Interviewer: How does a helical minibinder hold a site that mixes positive charges, nonpolar side chains and exposed backbone? The target is Defence against restriction A C-terminal domain-containing protein.

Its sequence: MEWNYYDTMITVSGDCPVERGMVPPEKKNGRSKPGIEYDLVYNQPYEYTQEELLFQTYVRHKEIPESELAERGDEIRERFFSKPMPCLRASMLPKKYGWGLHFNAEGKVALIPRESEEYDRLTAGGEDELRILAAMRNNREKKA

The starting binder: NEELSDFEMAELLDVISQEKSHEAMERIRRESGIERTEEEEDELHEEIMVEFLQEGFAEYEKAKAAREAARQ

Modelled complex:
Amino acid sequence: MEWNYYDTMITVSGDCPVERGMVPPEKKNGRSKPGIEYDLVYNQPYEYTQEELLFQTYVRHKEIPESELAERGDEIRERFFSKPMPCLRASMLPKKYGWGLHFNAEGKVALIPRESEEYDRLTAGGEDELRILAAMRNNREKKA
Amino acid sequence: NEELSDFEMAELLDVISQEKSHEAMERIRRESGIERTEEEEDELHEEIMVEFLQEGFAEYEKAKAAREAARQ
Repeated sequence: MEWNYYDTMITVSGDCPVERGMVPPEKKNGRSKPGIEYDLVYNQPYEYTQEELLFQTYVRHKEIPESELAERGDEIRERFFSKPMPCLRASMLPKKYGWGLHFNAEGKVALIPRESEEYDRLTAGGEDELRILAAMRNNREKKA
Repeated sequence: NEELSDFEMAELLDVISQEKSHEAMERIRRESGIERTEEEEDELHEEIMVEFLQEGFAEYEKAKAAREAARQ
């Protein structure tokens, strides 16, 4: 089962509250998921697919010890992927913190600040094969 | 026409699960009276969303298996 985006730009949500890419706030205890996602992708652009980013965030967020990963990493990975997890359209990075997520032809992701010229270029349709998807909204839409 | 792929169904279920988790969060806030930070709310919301997603996907898989059995 492969759950990756290729040649795809996830744009910020329609109700994203910030106009610029923001570093996710620090958690009082431990690290938040968006903080972990930010650190991984910001420091290593185009190193992770969606699947790998989800797994590496899980490992860090659950604070799985390095020794356990060395011994049982394949088992832990298999168990993690045995059930679906939300895709990165649900990530707080594009939903709340102003980061587009650009997936290249190898399915690897980089952060693109919403205020950047690169963000404008990617979303303007400058690349013919680029799929554009908005991040999920933070709040329910009001209906009549 | 064409059936959704497992990935396409999971994407649809993400949206449905987020809607269900919004409803659950509203109930939890009303009934518990506990004030949470925005971060704590986001984390709880995601945990609930994951549960709905996995439940919905399991139902989808069961329905798919039943359709395959009925095609005989």

Designer: It offers carboxylates to the charges, nonpolar groups to the methionines and prolines, and hydrogen bonds to the backbone. All structures and binding effects here are computed, not measured.

Interviewer: Binder Ala10, in the first helix, touches target Trp3. What does Ala10→Tyr do?

Designer: It is predicted to be neutral, so alanine stays. Tyrosine adds contacts with target Pro84 and Cys87 and hydrogen bonds to the Met85 and Cys87 backbone, which leaves the lack of gain unexplained.

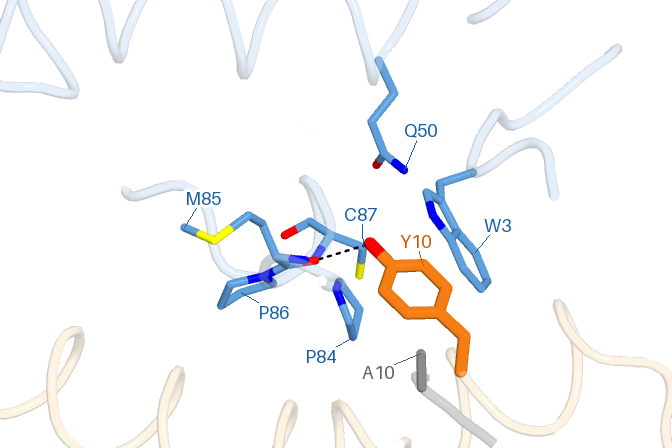
Ala10→Tyr near target Trp3, Met85 and Cys87, with the old side chain gray, the new orange and target residues blue. Each close-up shows one of several predicted models, with close polar atoms joined by dashes; the text goes by what most predictions agree on, which may be fewer bonds.

Interviewer: And Asp14→Asn + Ser32→Thr + Met49→Trp? Asp14 bonds to target Cys87's backbone and touches Met136, Ser32 has no steady partner, and Met49 meets target Pro86 and Met136.

Designer: The combination is predicted to be deleterious. Asn14 lacks the backbone bond, Trp49 trades target Pro86 for Ala90, and Thr32 stays free. Tryptophan's bulk may shift the fit, but its effect is not isolated.

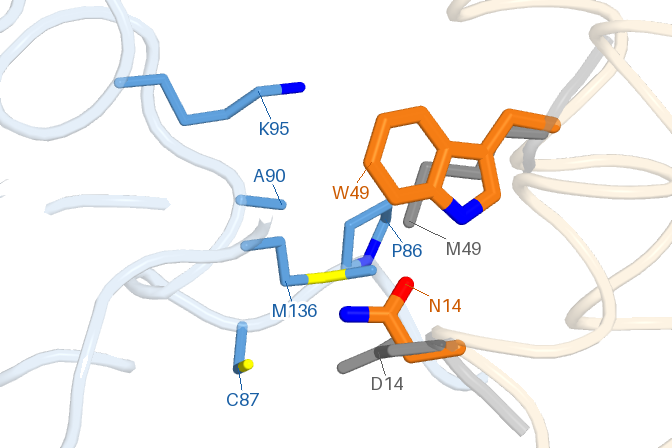
Asp14→Asn + Met49→Trp near target Pro86, Cys87 and Met136.

Interviewer: What about Phe7→Asp + Gln18→Gly + Glu39→Phe? Phe7 covers target Trp3 and Tyr5, Gln18 engages target Lys95, Met136 and Arg137, and Glu39 touches target Lys27.

Designer: This is predicted to be strongly deleterious, and the binder cannot be placed reliably. Lost aromatic packing, a helix loosened by glycine and a missing charge could all contribute.

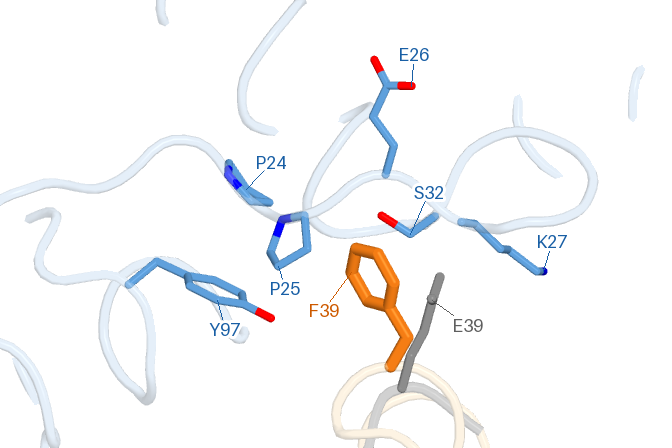
Glu39→Phe near target Pro25, Lys27 and Tyr97.

Interviewer: What of Asp14→Asn alone, beside target Cys87 and Met136?

Designer: It is predicted to be deleterious. Asparagine keeps both partners, but binder Gln18 loses its bond to target Lys95 and second-helix packing shifts, so the cost may be indirect.

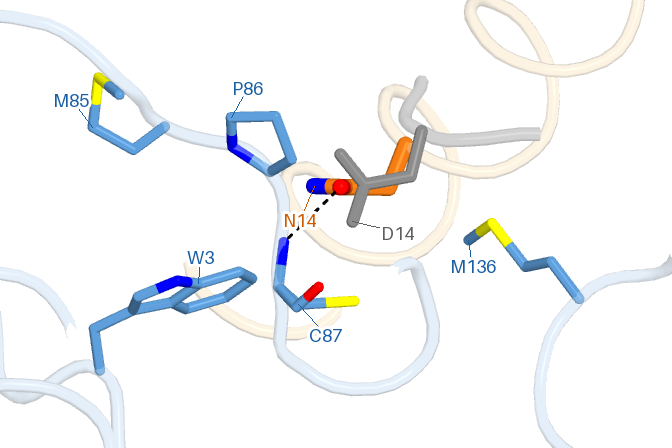
Asp14→Asn beside target Cys87 and Met136.

Interviewer: Ser21, in the first helix, has no lasting target contact. Does Ser21→Ala matter?

Designer: The prediction is neutral, and the starting design stands. Alanine makes no steady contact either. Binder Gln18 loses its bond to target Lys95 here too, so that loss need not be costly.

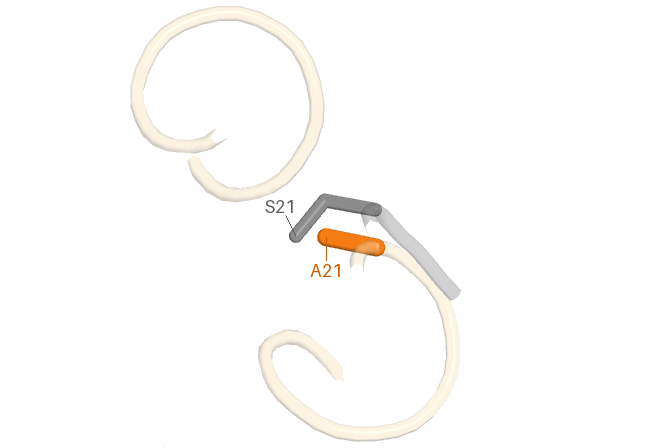
Ser21→Ala, with no target residue close enough to show.

Interviewer: How about Asp14→Asn + Gln18→His? Both old residues touch target Met136, and Gln18 hydrogen-bonds to target Lys95 and the Arg137 backbone.

Designer: The pair is predicted to be beneficial and becomes the best design so far. Asn14 bonds to target Cys87's backbone, while His18 keeps target Lys95 and Met136. Since Asn14 alone is unfavorable, histidine makes the difference, perhaps because its polar ring lies well against methionine.

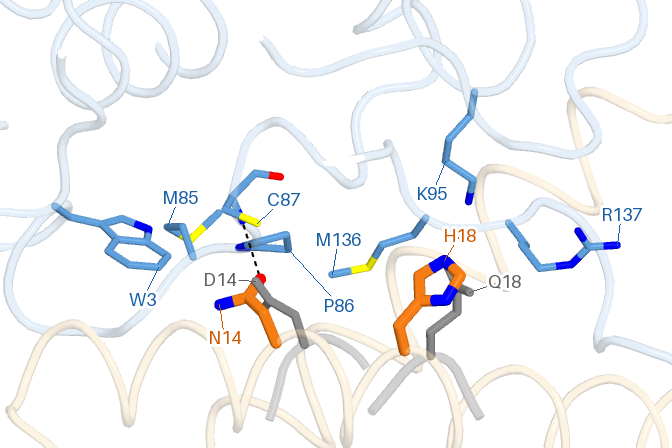
Asp14→Asn + Gln18→His near target Cys87, Lys95 and Met136.

Interviewer: From there, what about His18→Val + Glu19→Thr + Glu26→Trp? Besides the histidine's contacts, Glu19 grazes target Arg140 and Glu26 forms a salt bridge with it.

Designer: Together they are predicted to be strongly deleterious. Val18 keeps only target Met136, and neither Thr19 nor Trp26 finds a steady partner. Removing several polar interactions at once is a plausible cause.

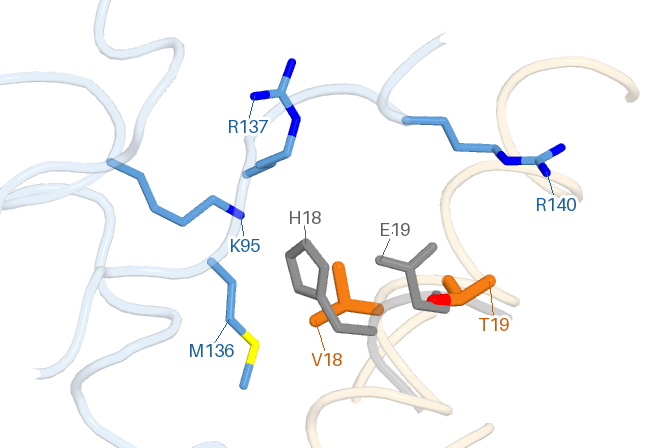
His18→Val + Glu19→Thr near target Lys95, Met136 and Arg140.

Interviewer: In the second helix, Val50 touches target Pro86, while Phe52 and Lys62 lack steady partners. What does Val50→Thr + Phe52→Tyr + Lys62→Ala do?

Designer: It is predicted to be beneficial, and all three carry forward. Thr50 meets target Met85 and Pro86, and binder Gln54 gains target Lys83 and a bond to Pro84's backbone. Tyr52 and Ala62 remain outside the interface, though either could contribute.

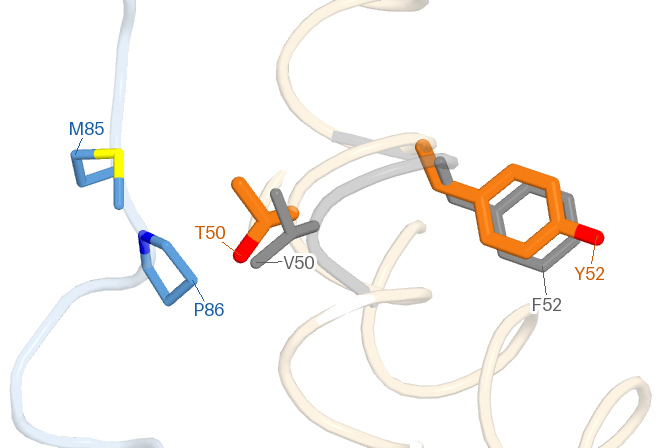
Val50→Thr + Phe52→Tyr, shown with target Met85 and Pro86.

Interviewer: And Asp6→His + Gln54→Met? Asp6 touches target Met1, and Gln54 has those contacts with target Lys83 and Pro84.

Designer: That design is predicted to be deleterious. His6 keeps its partner, but Met54 merely rests on target Pro84, and binder Thr50 loses its packing. Methionine cannot replace the amide's hydrogen bond, which may loosen this end.

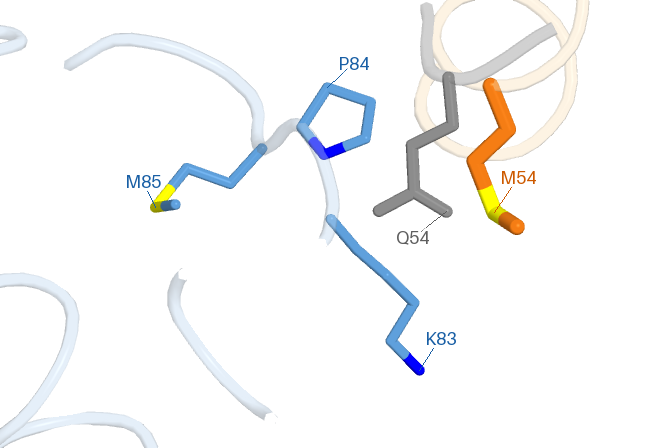
Gln54→Met beside target Lys83, Pro84 and Met85.

Interviewer: Asp42 touches target Met92 and pairs with Lys96; Thr50 lies against target Met85 and Pro86. What about Asp42→Glu + Thr50→Leu?

Designer: The predicted effect is deleterious. Glu42 retains both partners, but Leu50 loses target Met85, and binder Met49 loses target Pro86 and Met136. The larger side chains may hold the helix away.

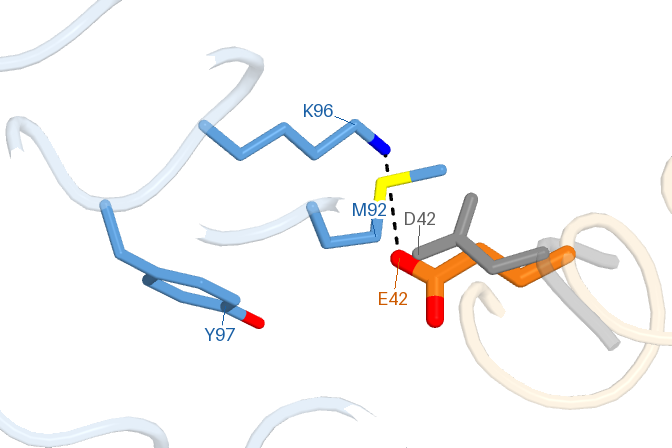
Asp42→Glu beside target Met92 and Lys96.

Interviewer: What happens with Glu38→Gln + Glu39→Pro + Gln54→Leu? The glutamates pair with target Lys96 and Lys27 respectively, and Gln54 bonds to target Pro84.

Designer: These are predicted to be deleterious. Both salt bridges and the backbone bond disappear, although Leu54 still touches target Pro84. Any of those losses could matter, as could proline's strain on a helix.

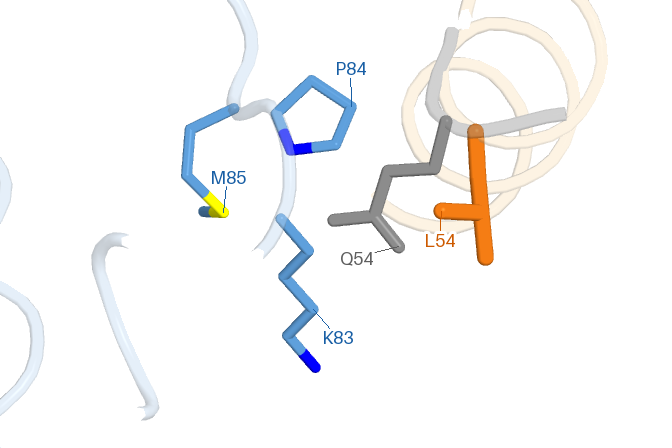
Gln54→Leu beside target Lys83 and Pro84.

Interviewer: And Asn14→Tyr + Ala58→Lys? Asn14 bonds to target Cys87, while Ala58 has no steady contact.

Designer: The result is predicted to be strongly deleterious. Tyr14 lies against target Pro86, Ala90 and Met136 without the backbone bond, and Lys58 stays free. Position 14 probably suits a compact polar group better.

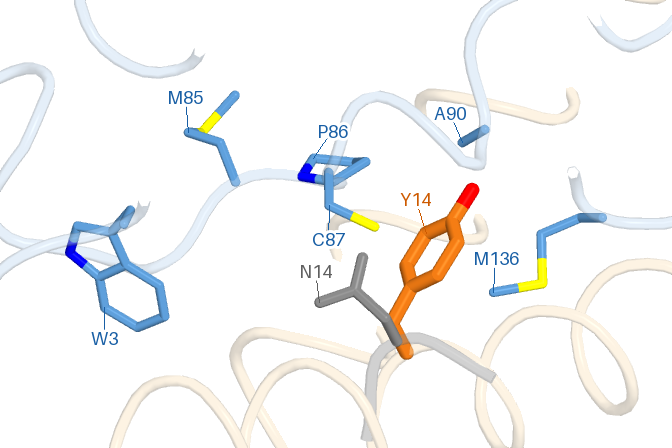
Asn14→Tyr among target Pro86, Cys87, Ala90 and Met136.

Interviewer: His18 engages target Lys95 and Met136. What does the reversal His18→Gln do?

Designer: Even alone, it is predicted to be strongly deleterious. Glutamine keeps target Met136 but bonds to the Arg137 backbone instead of Lys95, and binder Glu39 loses its salt bridge to target Lys27. The binder may sit differently.

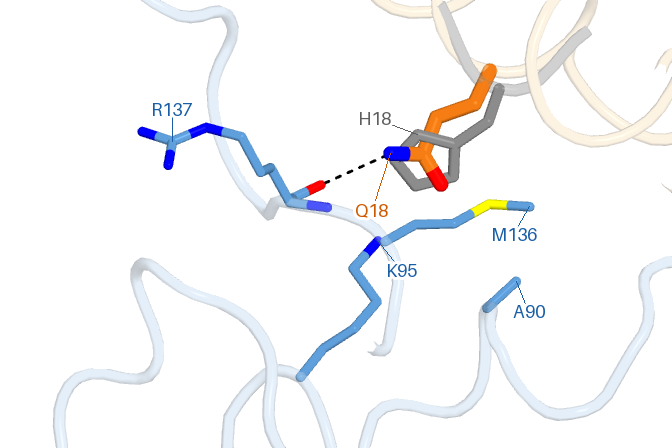
His18→Gln near target Lys95, Met136 and Arg137.

Interviewer: What about Ala10→Met + His18→Ile, changing that histidine and the alanine against target Met1 and Trp3?

Designer: This pair is predicted to be deleterious. Met10 touches target Trp3 and Pro84, while Ile18 keeps only target Met136. A branched nonpolar residue may suit position 18 poorly, though either substitution could be responsible.

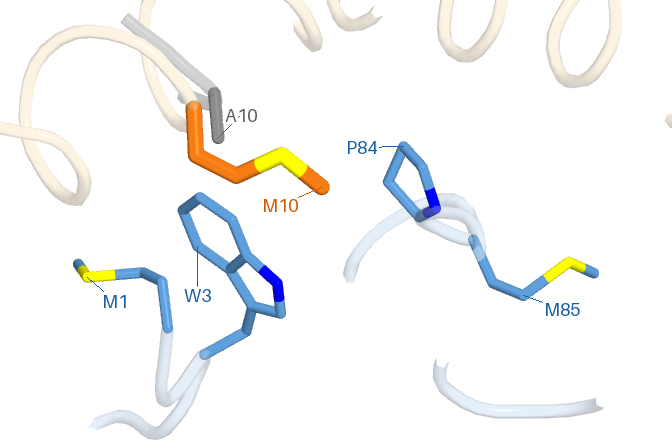
Ala10→Met near target Met1, Trp3 and Pro84.

Interviewer: And Ala10→Tyr on the best design so far, where alanine touches target Met1 and Trp3?

Designer: Here it is predicted to be beneficial, and it is kept. The ring meets target Trp3, Pro84 and Cys87, with hydrogen bonds to the Met85 and Cys87 backbone. Packing plus hydrogen bonding probably helps, but the same contacts are neutral in the starting design, so the benefit seems to depend on the other substitutions.

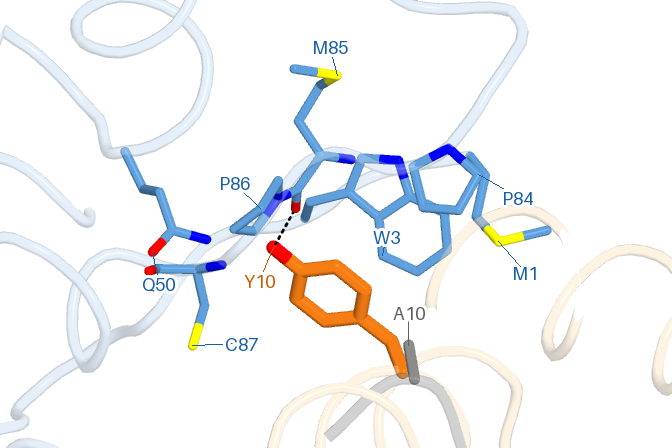
Ala10→Tyr among target Trp3, Pro84, Met85 and Cys87.

Interviewer: Glu39 now rests against target Lys27. What does Glu39→Asp change?

Designer: It is predicted to be neutral, and glutamate stays. Aspartate only grazes the lysine but keeps the charge, suggesting that close packing matters little here.

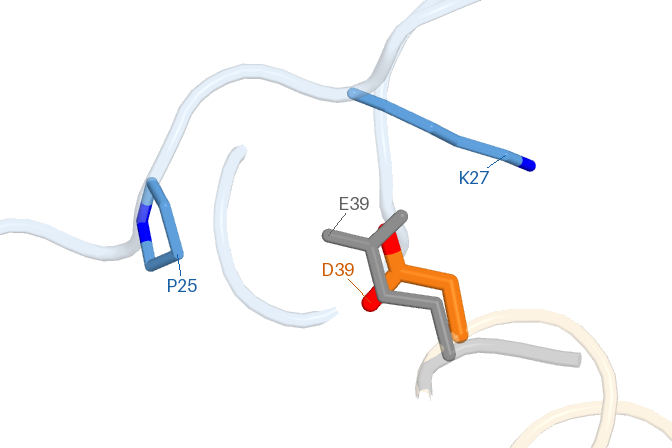
Glu39→Asp near target Pro25 and Lys27.

Interviewer: How about Asn14→Ser + Asp42→Gln? Asn14 bonds to target Cys87, and Asp42 meets target Met92 and Lys96.

Designer: They are predicted to be deleterious. Ser14 loses the backbone bond, probably being too short, and neutral Gln42 keeps target Met92 without the salt bridge. Either loss could explain it.

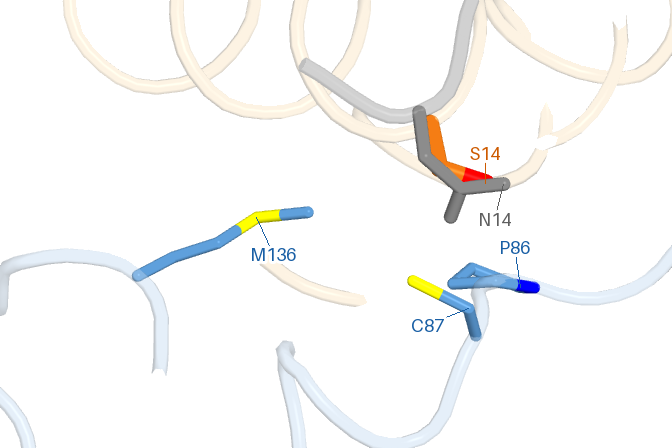
Asn14→Ser near target Pro86, Cys87 and Met136.

Interviewer: And His18→Asn, at the contact with target Lys95 and Met136?

Designer: Its effect is predicted to be neutral, so histidine remains. Asparagine touches target Met136 without bonding to Lys95. That bond therefore seems dispensable, and the contacts do not explain why glutamine fares so much worse.

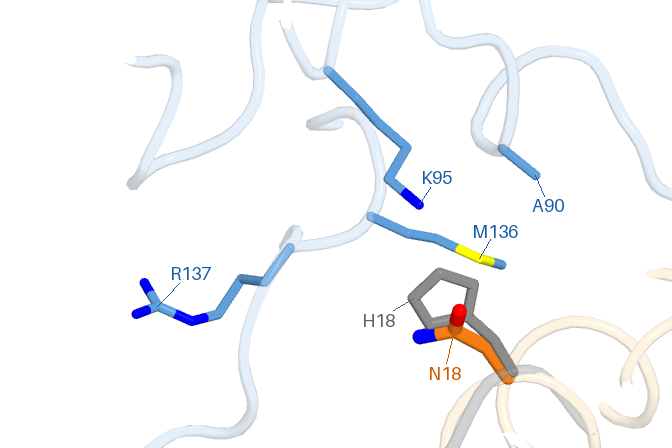
His18→Asn near target Lys95 and Met136.

Interviewer: What about Tyr10→Trp + Asn14→Ala? Both old residues bond to target Cys87's backbone, and the tyrosine also to Met85's.

Designer: The design is predicted to be deleterious. Trp10 touches target Trp3, Tyr5 and Cys87 and keeps the Met85 bond, while Ala14 makes only glancing contact. Losing both bonds to target Cys87 is the likely cost.

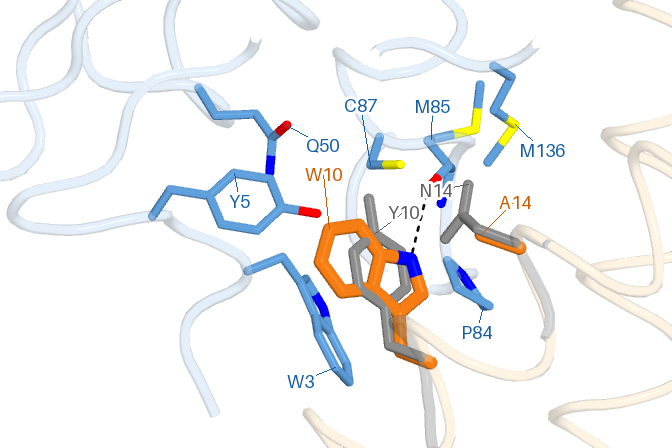
Tyr10→Trp + Asn14→Ala near target Trp3, Tyr5, Met85 and Cys87.

Interviewer: Which design is best overall?

Designer: The one carrying Ala10→Tyr + Asp14→Asn + Gln18→His + Val50→Thr + Phe52→Tyr + Lys62→Ala. Together these are predicted to be strongly beneficial relative to the start, with a confidently modelled interface.

Its sequence: NEELSDFEMYELLNVISHEKSHEAMERIRRESGIERTEEEEDELHEEIMTEYLQEGFAEYEAAKAAREAARQ

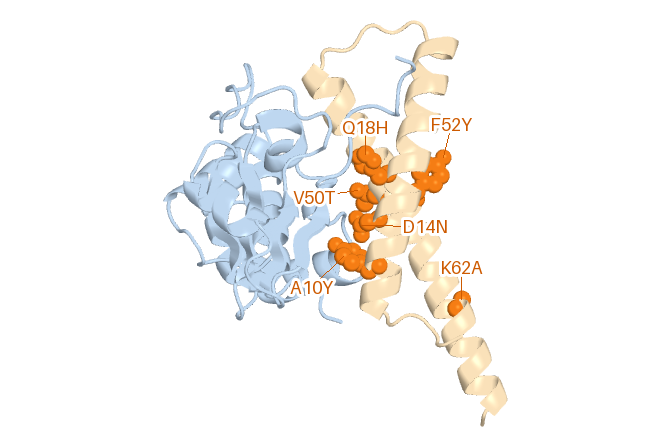
The final complex, with the target pale blue, the binder pale orange and substituted side chains as orange spheres.

Interviewer: So what does this target want from a binder?

Designer: In the first helix, the predictions favor side chains that both pack and hydrogen-bond: Tyr10 and Asn14 at the target's backbone around Cys87, with Phe7 over target Trp3 and Tyr5. Beside target Met136, position 18 favors histidine or asparagine.

In the second helix, they favor Met49, a compact Thr50, Leu53 and Phe57 along target Pro84 to Pro86, with Gln54's amide reaching the backbone. Acidic binder residues complete the interface: 11 at target Arg131, 19 and 26 at Arg140, 38 and 42 at Lys96, 43 at Lys27 and 46 at Lys33.

The predictions disfavor glutamine at 18 alongside Asn14. Less certainly, because the substitutions come in groups, they disfavor bulky or very small residues at 14, nonpolar ones at 18 or 54, larger ones at 49 or 50, and removing the charges that form salt bridges.